The starting design is a 73-residue minibinder that lays its first helix across the strands and loops of its target, a surface-adhesin protein E-like domain-containing protein from Gemmatimonadota. All structures and outcomes here are computed predictions and may not reflect real binding.

Target: MRLPSLLLLCALSTAAHAQAANTRWQDIGKTSSGNTVYVDARSVKDSVGMKVALVRTVYAEPVSTPQGPITGSRARAMFDCANQKVAVLENIIYHDERANRIYRQSAPRQPGFGPALQSTFAHVAMQHLCAARR

Starting binder: MEDLLELEFLELVNAVKKKHPEVEIDQKIERDGDKTTYYLYVKRGGKEKVYKAKTAEEYFKILEKVKKELEEQ

Modelled complex:
């Protein structure tokens, strides 16, 4: 009976996972309410005047609901830079993102384009993603 | 459309509650066949204002107007 090569493999897996989590989210600014908006830079796709990205919002202060506080969201959204419109392709709204406690999760069959209202995550993300189109 | 509305509505509530914690804001979307009606309820000091829209475009304008007005007070 020989002896314990299996222990080294577990250590490598742990290190790789931790490093990926630490570098995923690019801080792209704040809303007027002080909410921090992040983009997963590796998720950004560019197609024919559109940008698709995973956008994360962390609320400065929780929003109270009858079902408990909401602390942030992740949304995969399509940004139409020319028309300044955005469509949410899928989203998760969190009670607690770190614990993966979900308030609501959705992926609409027919997402529609709407305005990026001033001082929202959509406006912050649109300004960041569409600035590179010059 | 409804996912963008929900997210932007939550940010409206967040912004208003930061400055005006006494204000209560609720949203309701009613569907009747192909017709959609949007309601925004704003309650302050025991008085309630109800805004109604029959298109999403009109409703987004209402959200923007209400957010601006409450942030400026």
């Amino acid at each position: 009976m020989r002896l314990p090569s299996l222990l080294l493999l577990c250590a490598l897996s742990t290190a790789a996972h931790a490093q990926a989590a630490n570098t995923r989210w690019q801080d792209i600014g704040k809303t007027s309410s002080g909410n921090t908006v992040y983009v997963d830079a590796r998720s950004v796709k560019d197609s024919v005047g559109m940008k698709v990205a995973l956008v994360r919002t962390v609320y400065a202060e929780p929003v109270s609901t009858p079902q408990g506080p909401i602390t942030g969201s992740r949304a995969r959204a399509m940004f139409d830079c020319a028309n300044q419109k955005v469509a949410v392709l899928e989203n998760i709204i969190y009670h607690d993102e770190r614990a993966n406690r979900i308030y609501r999760q959705s992926a609409p069959r027919q997402p529609g384009f709407g305005p990026a209202l001033q001082s929202t995550f959509a406006h912050v993300a649109m300004q960041h993603l569409c600035a590179a189109r010059r | 459309m409804e996912d963008l509305l929900e997210l932007e509505f939550l940010e409206l509530v967040n912004a208003v509650k930061k400055k005006h914690p006494e204000v209560e804001i609720d949203q309701k979307i009613e569907r009747d066949g192909d017709k959609t009606t949007y309601y925004l309820y704003v309650k302050r000091g025991g008085k309630e204002k109800v805004y109604k829209a029959k298109t999403a475009e009109e409703y987004f304008k209402i959200l923007e107007k209400v957010k601006k007005e409450l942030e400026e007070q």

Along that helix, Leu4, Leu7 and Leu10 cover a hydrophobic strip that includes target Val86, Val88, Phe121, Ile93 and Ile70. Acidic residues flank them: binder Asp3 hydrogen-bonds to target Asn91 and Ser106, binder Glu6 forms a salt bridge with target Arg104, and binder Glu8 and Glu11 bond to the backbone of target Leu117 and Phe121, respectively. From the second helix, Phe60 and Leu63 rest against target Leu117.

Each design adds mutations to the reference, meaning the best binder so far.

Lys65→Glu is predicted to preserve affinity. Neither side chain makes lasting contact with the target from this second-helix position, which probably explains why reversing the charge matters so little. The starting design remains the reference.

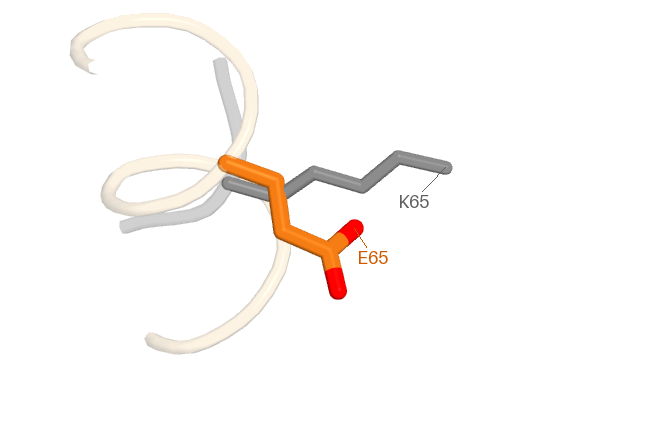
Lys65→Glu, with the old side chain gray and the new one orange; target residues, blue in close-ups, are too distant to appear. These views use one predicted model apiece and draw its polar contacts as dashes; the text counts only contacts that most of the models share.

Once Leu7→Thr/Glu8→Tyr/Glu11→Ser/Phe60→Ile is in the sequence, affinity is expected to be far lower. The binder cannot be placed reliably, so its new contacts are unknown. Shrinking the leucine beside target Val88, Ile93 and Phe121 while removing both backbone-bonding glutamates plausibly strips away too much of the interface.

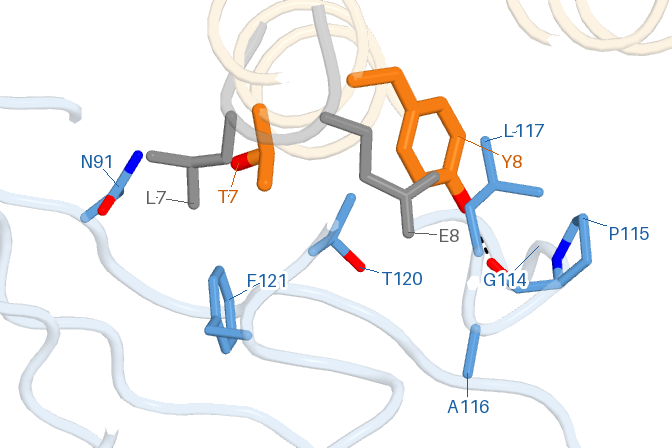
Leu7→Thr/Glu8→Tyr with target Asn91, Leu117, Thr120 and Phe121.

Leu4→Tyr/Leu7→Val/Glu8→Leu/Phe60→Met is modelled as much looser than the reference, again without a dependable pose. A leucine side chain cannot reproduce the hydrogen bonds from binder Glu8 to target Leu117 and Thr120, and resizing binder positions 4 and 7 may spoil the fit around target Val88.

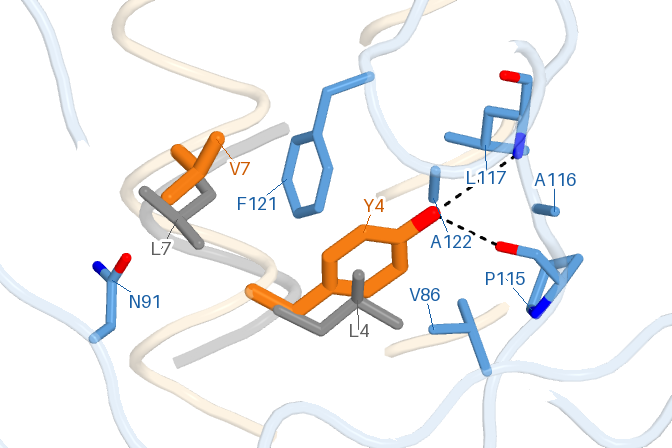
Leu4→Tyr/Leu7→Val with target Val86, Asn91 and Phe121.

For Lys67→Arg, the predicted binding verdict is favorable. The lysine grazes target Ser32, Gln118 and Ser119, and the arginine only the latter two, so local contacts do not explain the gain. Binder Glu11 does acquire a hydrogen bond to target Asn35, which may contribute. This design becomes the reference.

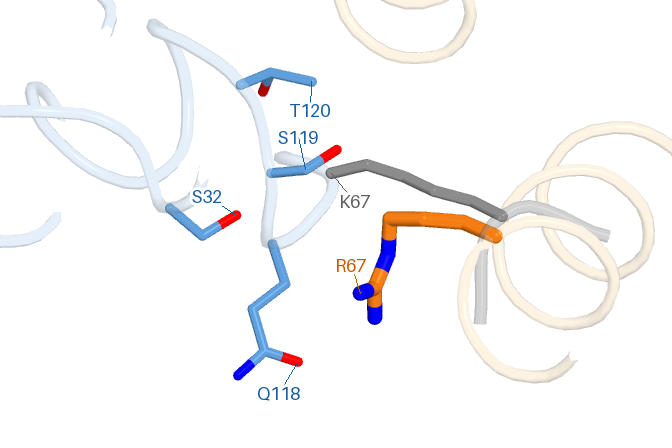
Lys67→Arg with target Ser32, Gln118 and Ser119.

The Asp3→Pro/Glu6→Gly/Leu10→Ala/Asn14→Val design is computed to bind far less tightly than the reference, and its placement is uncertain. It removes the side chains that bond to target Asn91, Ser106, Arg104 and Asn35, and trims the one covering target Ile70 and Ile93. Glycine may also destabilize the helix.

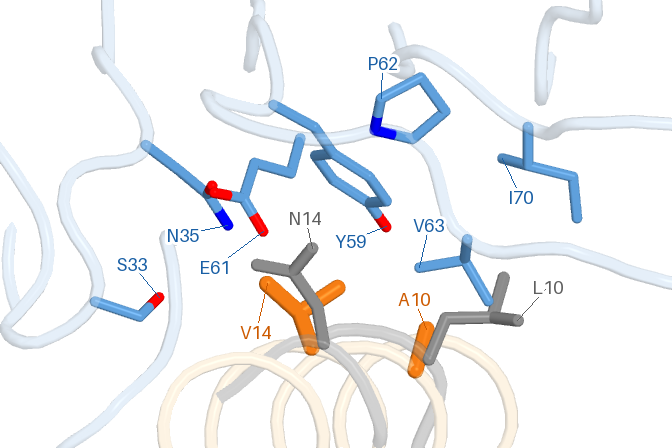
Asn14→Val/Leu10→Ala, laid onto the reference pose, with target Asn35, Val63 and Ile70.

Met1→Thr/Asp3→Leu/Asn14→His/Lys18→His is predicted to lower affinity sharply. Binder Leu3 lies against target Asn91 and Ser106 but cannot bond to them as aspartate does, and Thr1 lets go of target Gly112 and Gly114. Binder position 14 also loses its hydrogen bonds, while Glu6 and Leu10 slip off target Ile93. A new bond from binder His18 to target Glu61 apparently cannot compensate.

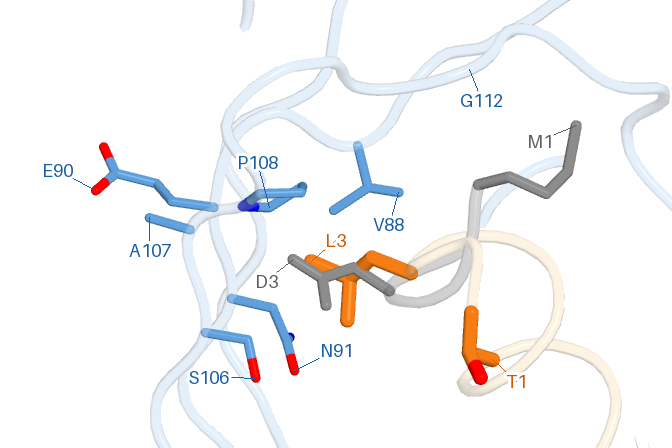
Asp3→Leu/Met1→Thr with target Asn91, Ser106 and Gly112.

With Asn14→Ser in place, expected affinity is essentially unchanged. Serine keeps the hydrogen bonds to target Ser33 and Asn35 but gives up target Glu61 and Val63, and binder Glu11 loses its bond to target Asn35. Those lost contacts therefore seem dispensable here. The reference stands.

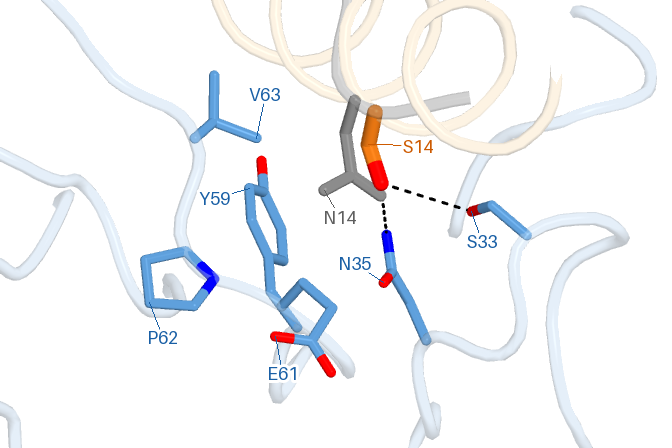
Asn14→Ser with target Ser33, Asn35, Glu61 and Val63.

Glu6→Gln/Leu7→Ser/Glu8→Tyr/Phe60→Val is modelled as looser than the reference. Binder Ser7 trades hydrophobic packing for a hydrogen bond to target Asn91, which binder Asp3 stops bonding, and Gln6 forfeits the salt bridge. Binder Tyr8 still bonds to the target backbone and spreads over target Leu117, Thr120, Phe121 and Ala122, perhaps limiting the damage.

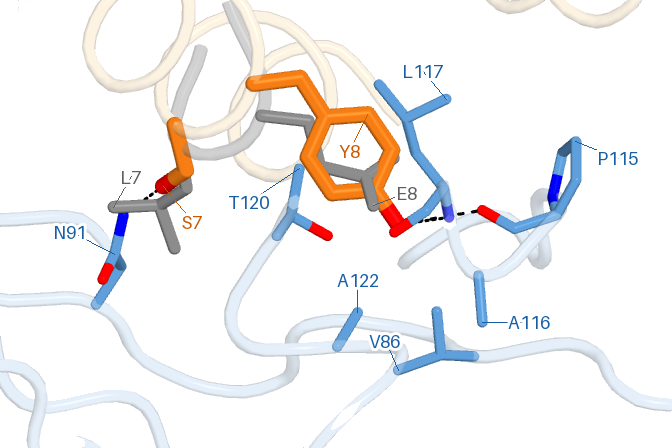
Glu8→Tyr/Leu7→Ser with target Asn91, Pro115, Leu117 and Thr120.

On Leu7→Asp/Leu10→Trp/Lys18→Asn/Glu64→Lys, the computed verdict is strongly unfavorable. The binder docks differently: Asp7 pairs with target Arg104, and Trp10 occupies the patch at target Val86, Val88 and Gly114 that binder Leu4 covers in the reference. A charge and a bulky ring may be incompatible with the original seating.

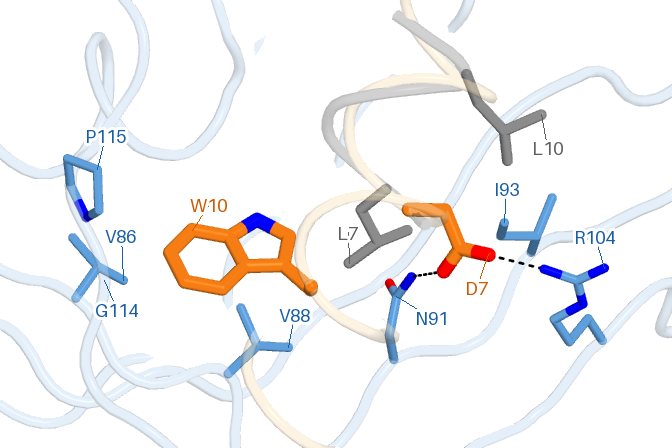
Leu7→Asp/Leu10→Trp with target Val86, Val88, Asn91 and Arg104.

The Tyr41→Phe design is predicted to bind about as tightly as the reference. Both rings sit on the binder's second strand without engaging the target, so the hydroxyl presumably adds nothing to the interface. The mutation is not kept.

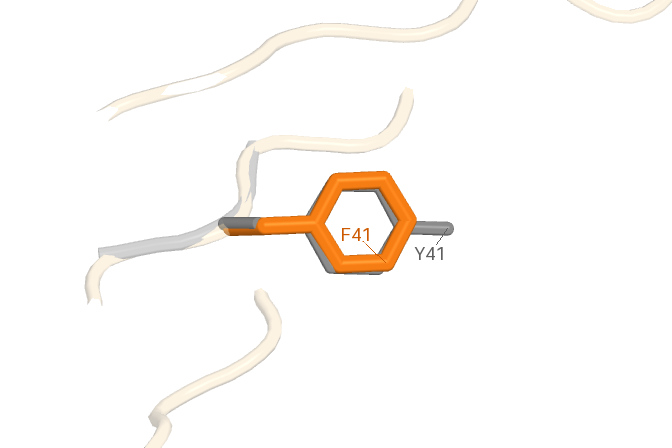
Tyr41→Phe, with no target residue near enough to draw.

Asp3→Asn/Glu11→Asp/Lys18→Phe/Phe60→Tyr is computed to reduce affinity greatly. Binder Asn3 and Tyr60 retain their predecessors' contacts, which points toward the other mutations. The shorter Asp11 still bonds to the backbone of target Phe121 but loses the bond to target Asn35 and the packing against Tyr59, Thr120 and Phe121. Binder Phe18 drops the backbone bond to target Ser33.

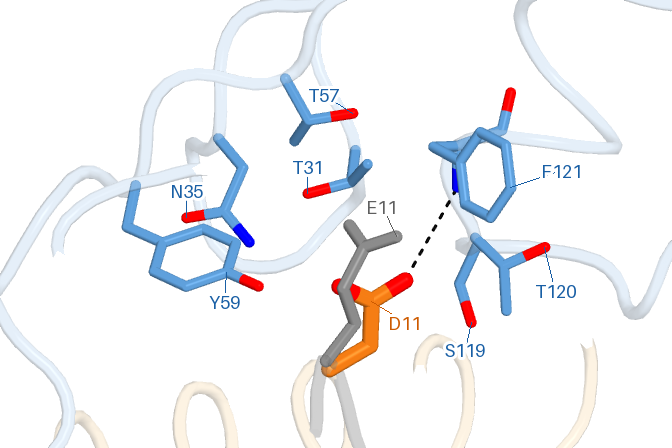
Glu11→Asp with target Asn35, Tyr59, Thr120 and Phe121.

Once Asp3→Ala/Glu8→Pro/Glu11→Asp/Glu71→Phe is introduced, predicted affinity falls steeply. The hydrogen bonds from binder positions 3, 8 and 11 all disappear, the pose shifts, and Leu7 leaves target Val88 and Asn91. A proline within the first helix probably adds distortion to the loss of polar anchors.

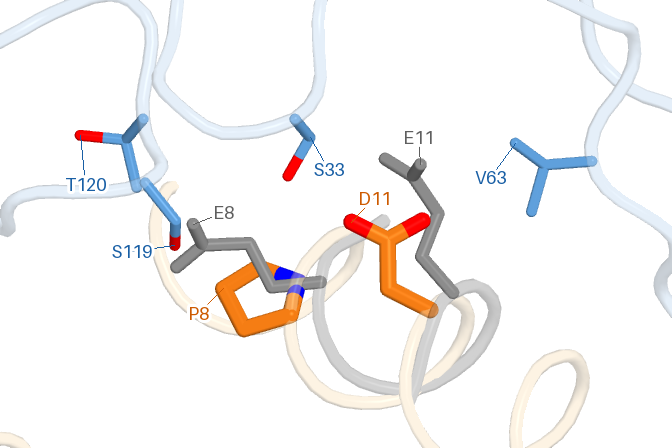
Glu11→Asp/Glu8→Pro, with the old binder laid onto the new pose, beside target Ser33, Val63 and Thr120.

Glu11→Leu/Asn14→Trp/Ala15→Ser/Phe60→Lys yields a binder expected to be far looser than the reference. No trustworthy pose emerges. Likely costs are the hydrogen bonds that binder Glu11 and Asn14 make around target Asn35, and the aromatic cover over target Pro115 and Leu117.

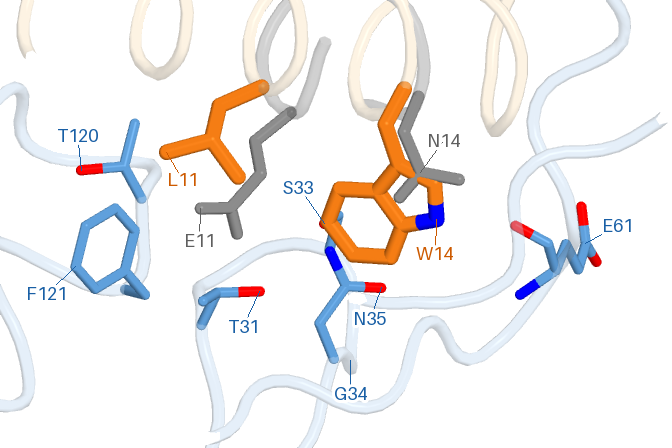
Asn14→Trp/Glu11→Leu, laid onto the reference pose, with target Ser33, Asn35 and Phe121.

For Glu6→Ala/Leu10→Met/Asn14→Ile/Arg67→Phe, the predicted binding verdict is neutral. The salt bridge to target Arg104 goes, and binder Glu11 loses target Asn35 and Tyr59. However, binder Met10 and Ile14 both settle against that tyrosine, and binder Leu12 and Glu71 pick up target Thr120 and Ser119. Gains and losses may cancel, and the reference is unchanged.

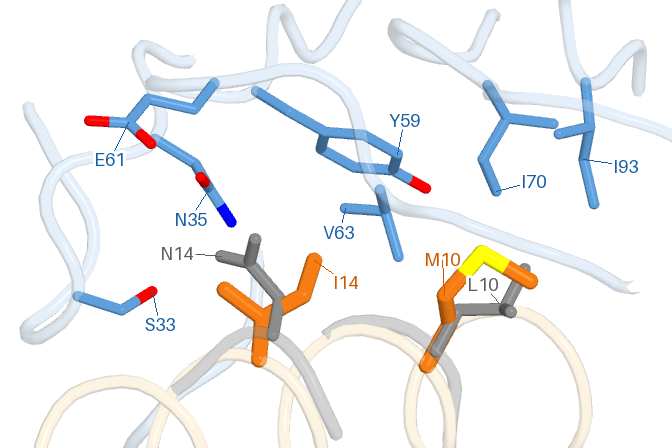
Asn14→Ile/Leu10→Met with target Tyr59, Val63 and Ile70.

The Glu6→Phe/Asn14→Ser/Leu63→Met/Leu70→Tyr design is predicted to bind more tightly than the reference. Binder Phe6 gives up the salt bridge but stays against target Ile93 and Arg104 and adds Tyr103, a surface well suited to an aromatic ring. Binder Met63 keeps target Leu117, Ser14 makes only glancing contacts, and Tyr70 makes no lasting ones. Elsewhere, binder Leu10 gains target Tyr59 and binder Arg67 gains target Gln118. The ring at position 6 is a plausible contributor, though no design isolates it. All four mutations enter the reference.

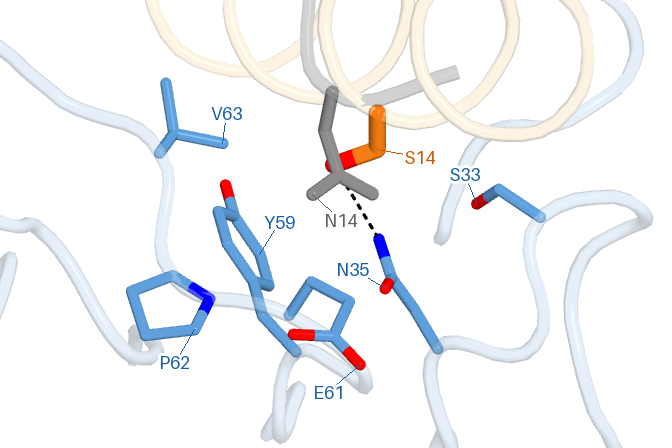
Asn14→Ser with target Ser33, Asn35, Tyr59 and Val63.

Leu4→Phe is computed to lower affinity. The ring keeps target Val86, Val88 and Gly114 and also reaches Phe121 and Ala122, yet binder Asp3 loses target Val88 and binder Glu11 loses target Tyr59. The extra bulk may nudge the helix out of its best fit, so leucine stays.

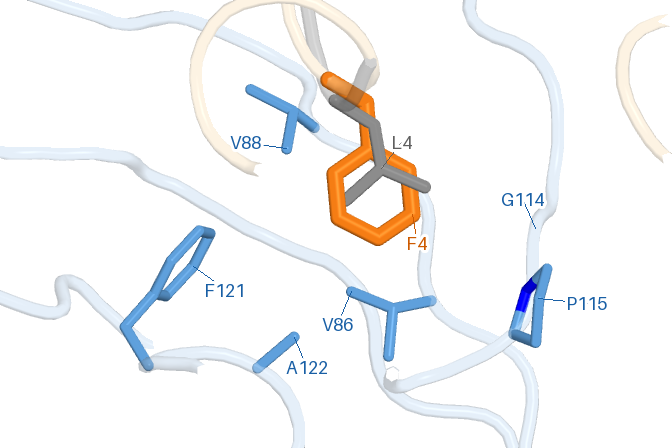
Leu4→Phe with target Val86, Val88, Phe121 and Ala122.

With Leu7→Asn/Glu11→Asp/Glu64→Met/Glu71→Tyr in the sequence, expected affinity is much lower. Binder Asn7 bonds to target Asn91 but abandons target Val88 and Ile93, while Asp11 falls short of target Asn35 and Tyr59. New packing by binder Met64 on target Leu117 and binder Tyr71 on target Ser32 seems a poor exchange for these central contacts.

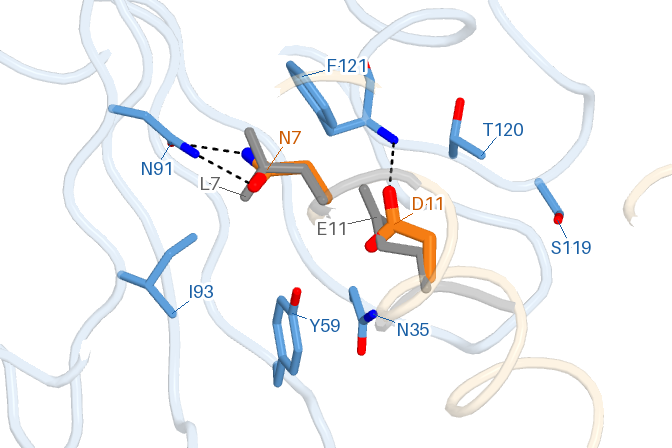
Glu11→Asp/Leu7→Asn with target Asn35, Tyr59, Asn91 and Phe121.

Phe6→Lys/Ala15→Thr/Glu64→Ser/Arg67→Gln is modelled as looser than the reference. Binder Lys6 only brushes target Ile93 and Tyr103, and its charge may be unwelcome near target Arg104, which now pairs with binder Asp3. Binder Gln67 merely skims target Gln118, and Glu11 loses target Tyr59, so the cost may be shared.

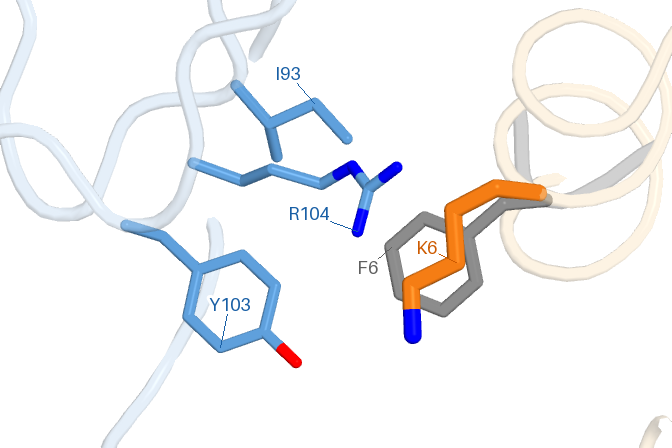
Phe6→Lys with target Ile93, Tyr103 and Arg104.

The best design overall carries Glu6→Phe/Asn14→Ser/Leu63→Met/Lys67→Arg/Leu70→Tyr. It is predicted to bind far better than the start, with a confidently modelled interface.

Final binder: MEDLLFLEFLELVSAVKKKHPEVEIDQKIERDGDKTTYYLYVKRGGKEKVYKAKTAEEYFKIMEKVRKEYEEQ

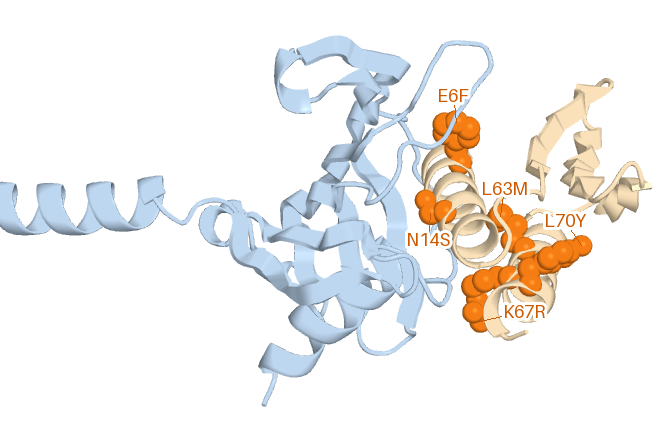
The final complex, with the target pale blue, the binder pale orange and the changed side chains as orange spheres.

The predictions favor a first helix with aliphatic side chains along the target's hydrophobic strip: leucine at binder positions 4 and 7, and leucine or possibly methionine at 10. Around them they favor hydrogen-bonding anchors, with Asp3 facing target Asn91 and Ser106, Glu8 facing target Leu117 and Thr120, and a full-length Glu11 spanning target Asn35 and Phe121. Binder position 6 appears to suit an aromatic ring and need not form a salt bridge. On the second helix, the preference is for Phe60 and a hydrophobic residue at 63 over target Leu117, plus Arg67, the only mutation predicted to help on its own. Binder position 14 tolerates serine, and the substitutions at 41 and 65 are neutral.

The predictions disfavor extra bulk at binder position 4, small or polar residues at 7, a shortened side chain at 11, lysine at 6, and proline or glycine within the first helix. Apart from the first, these cautions come from designs with several mutations, so each residue's share remains an inference.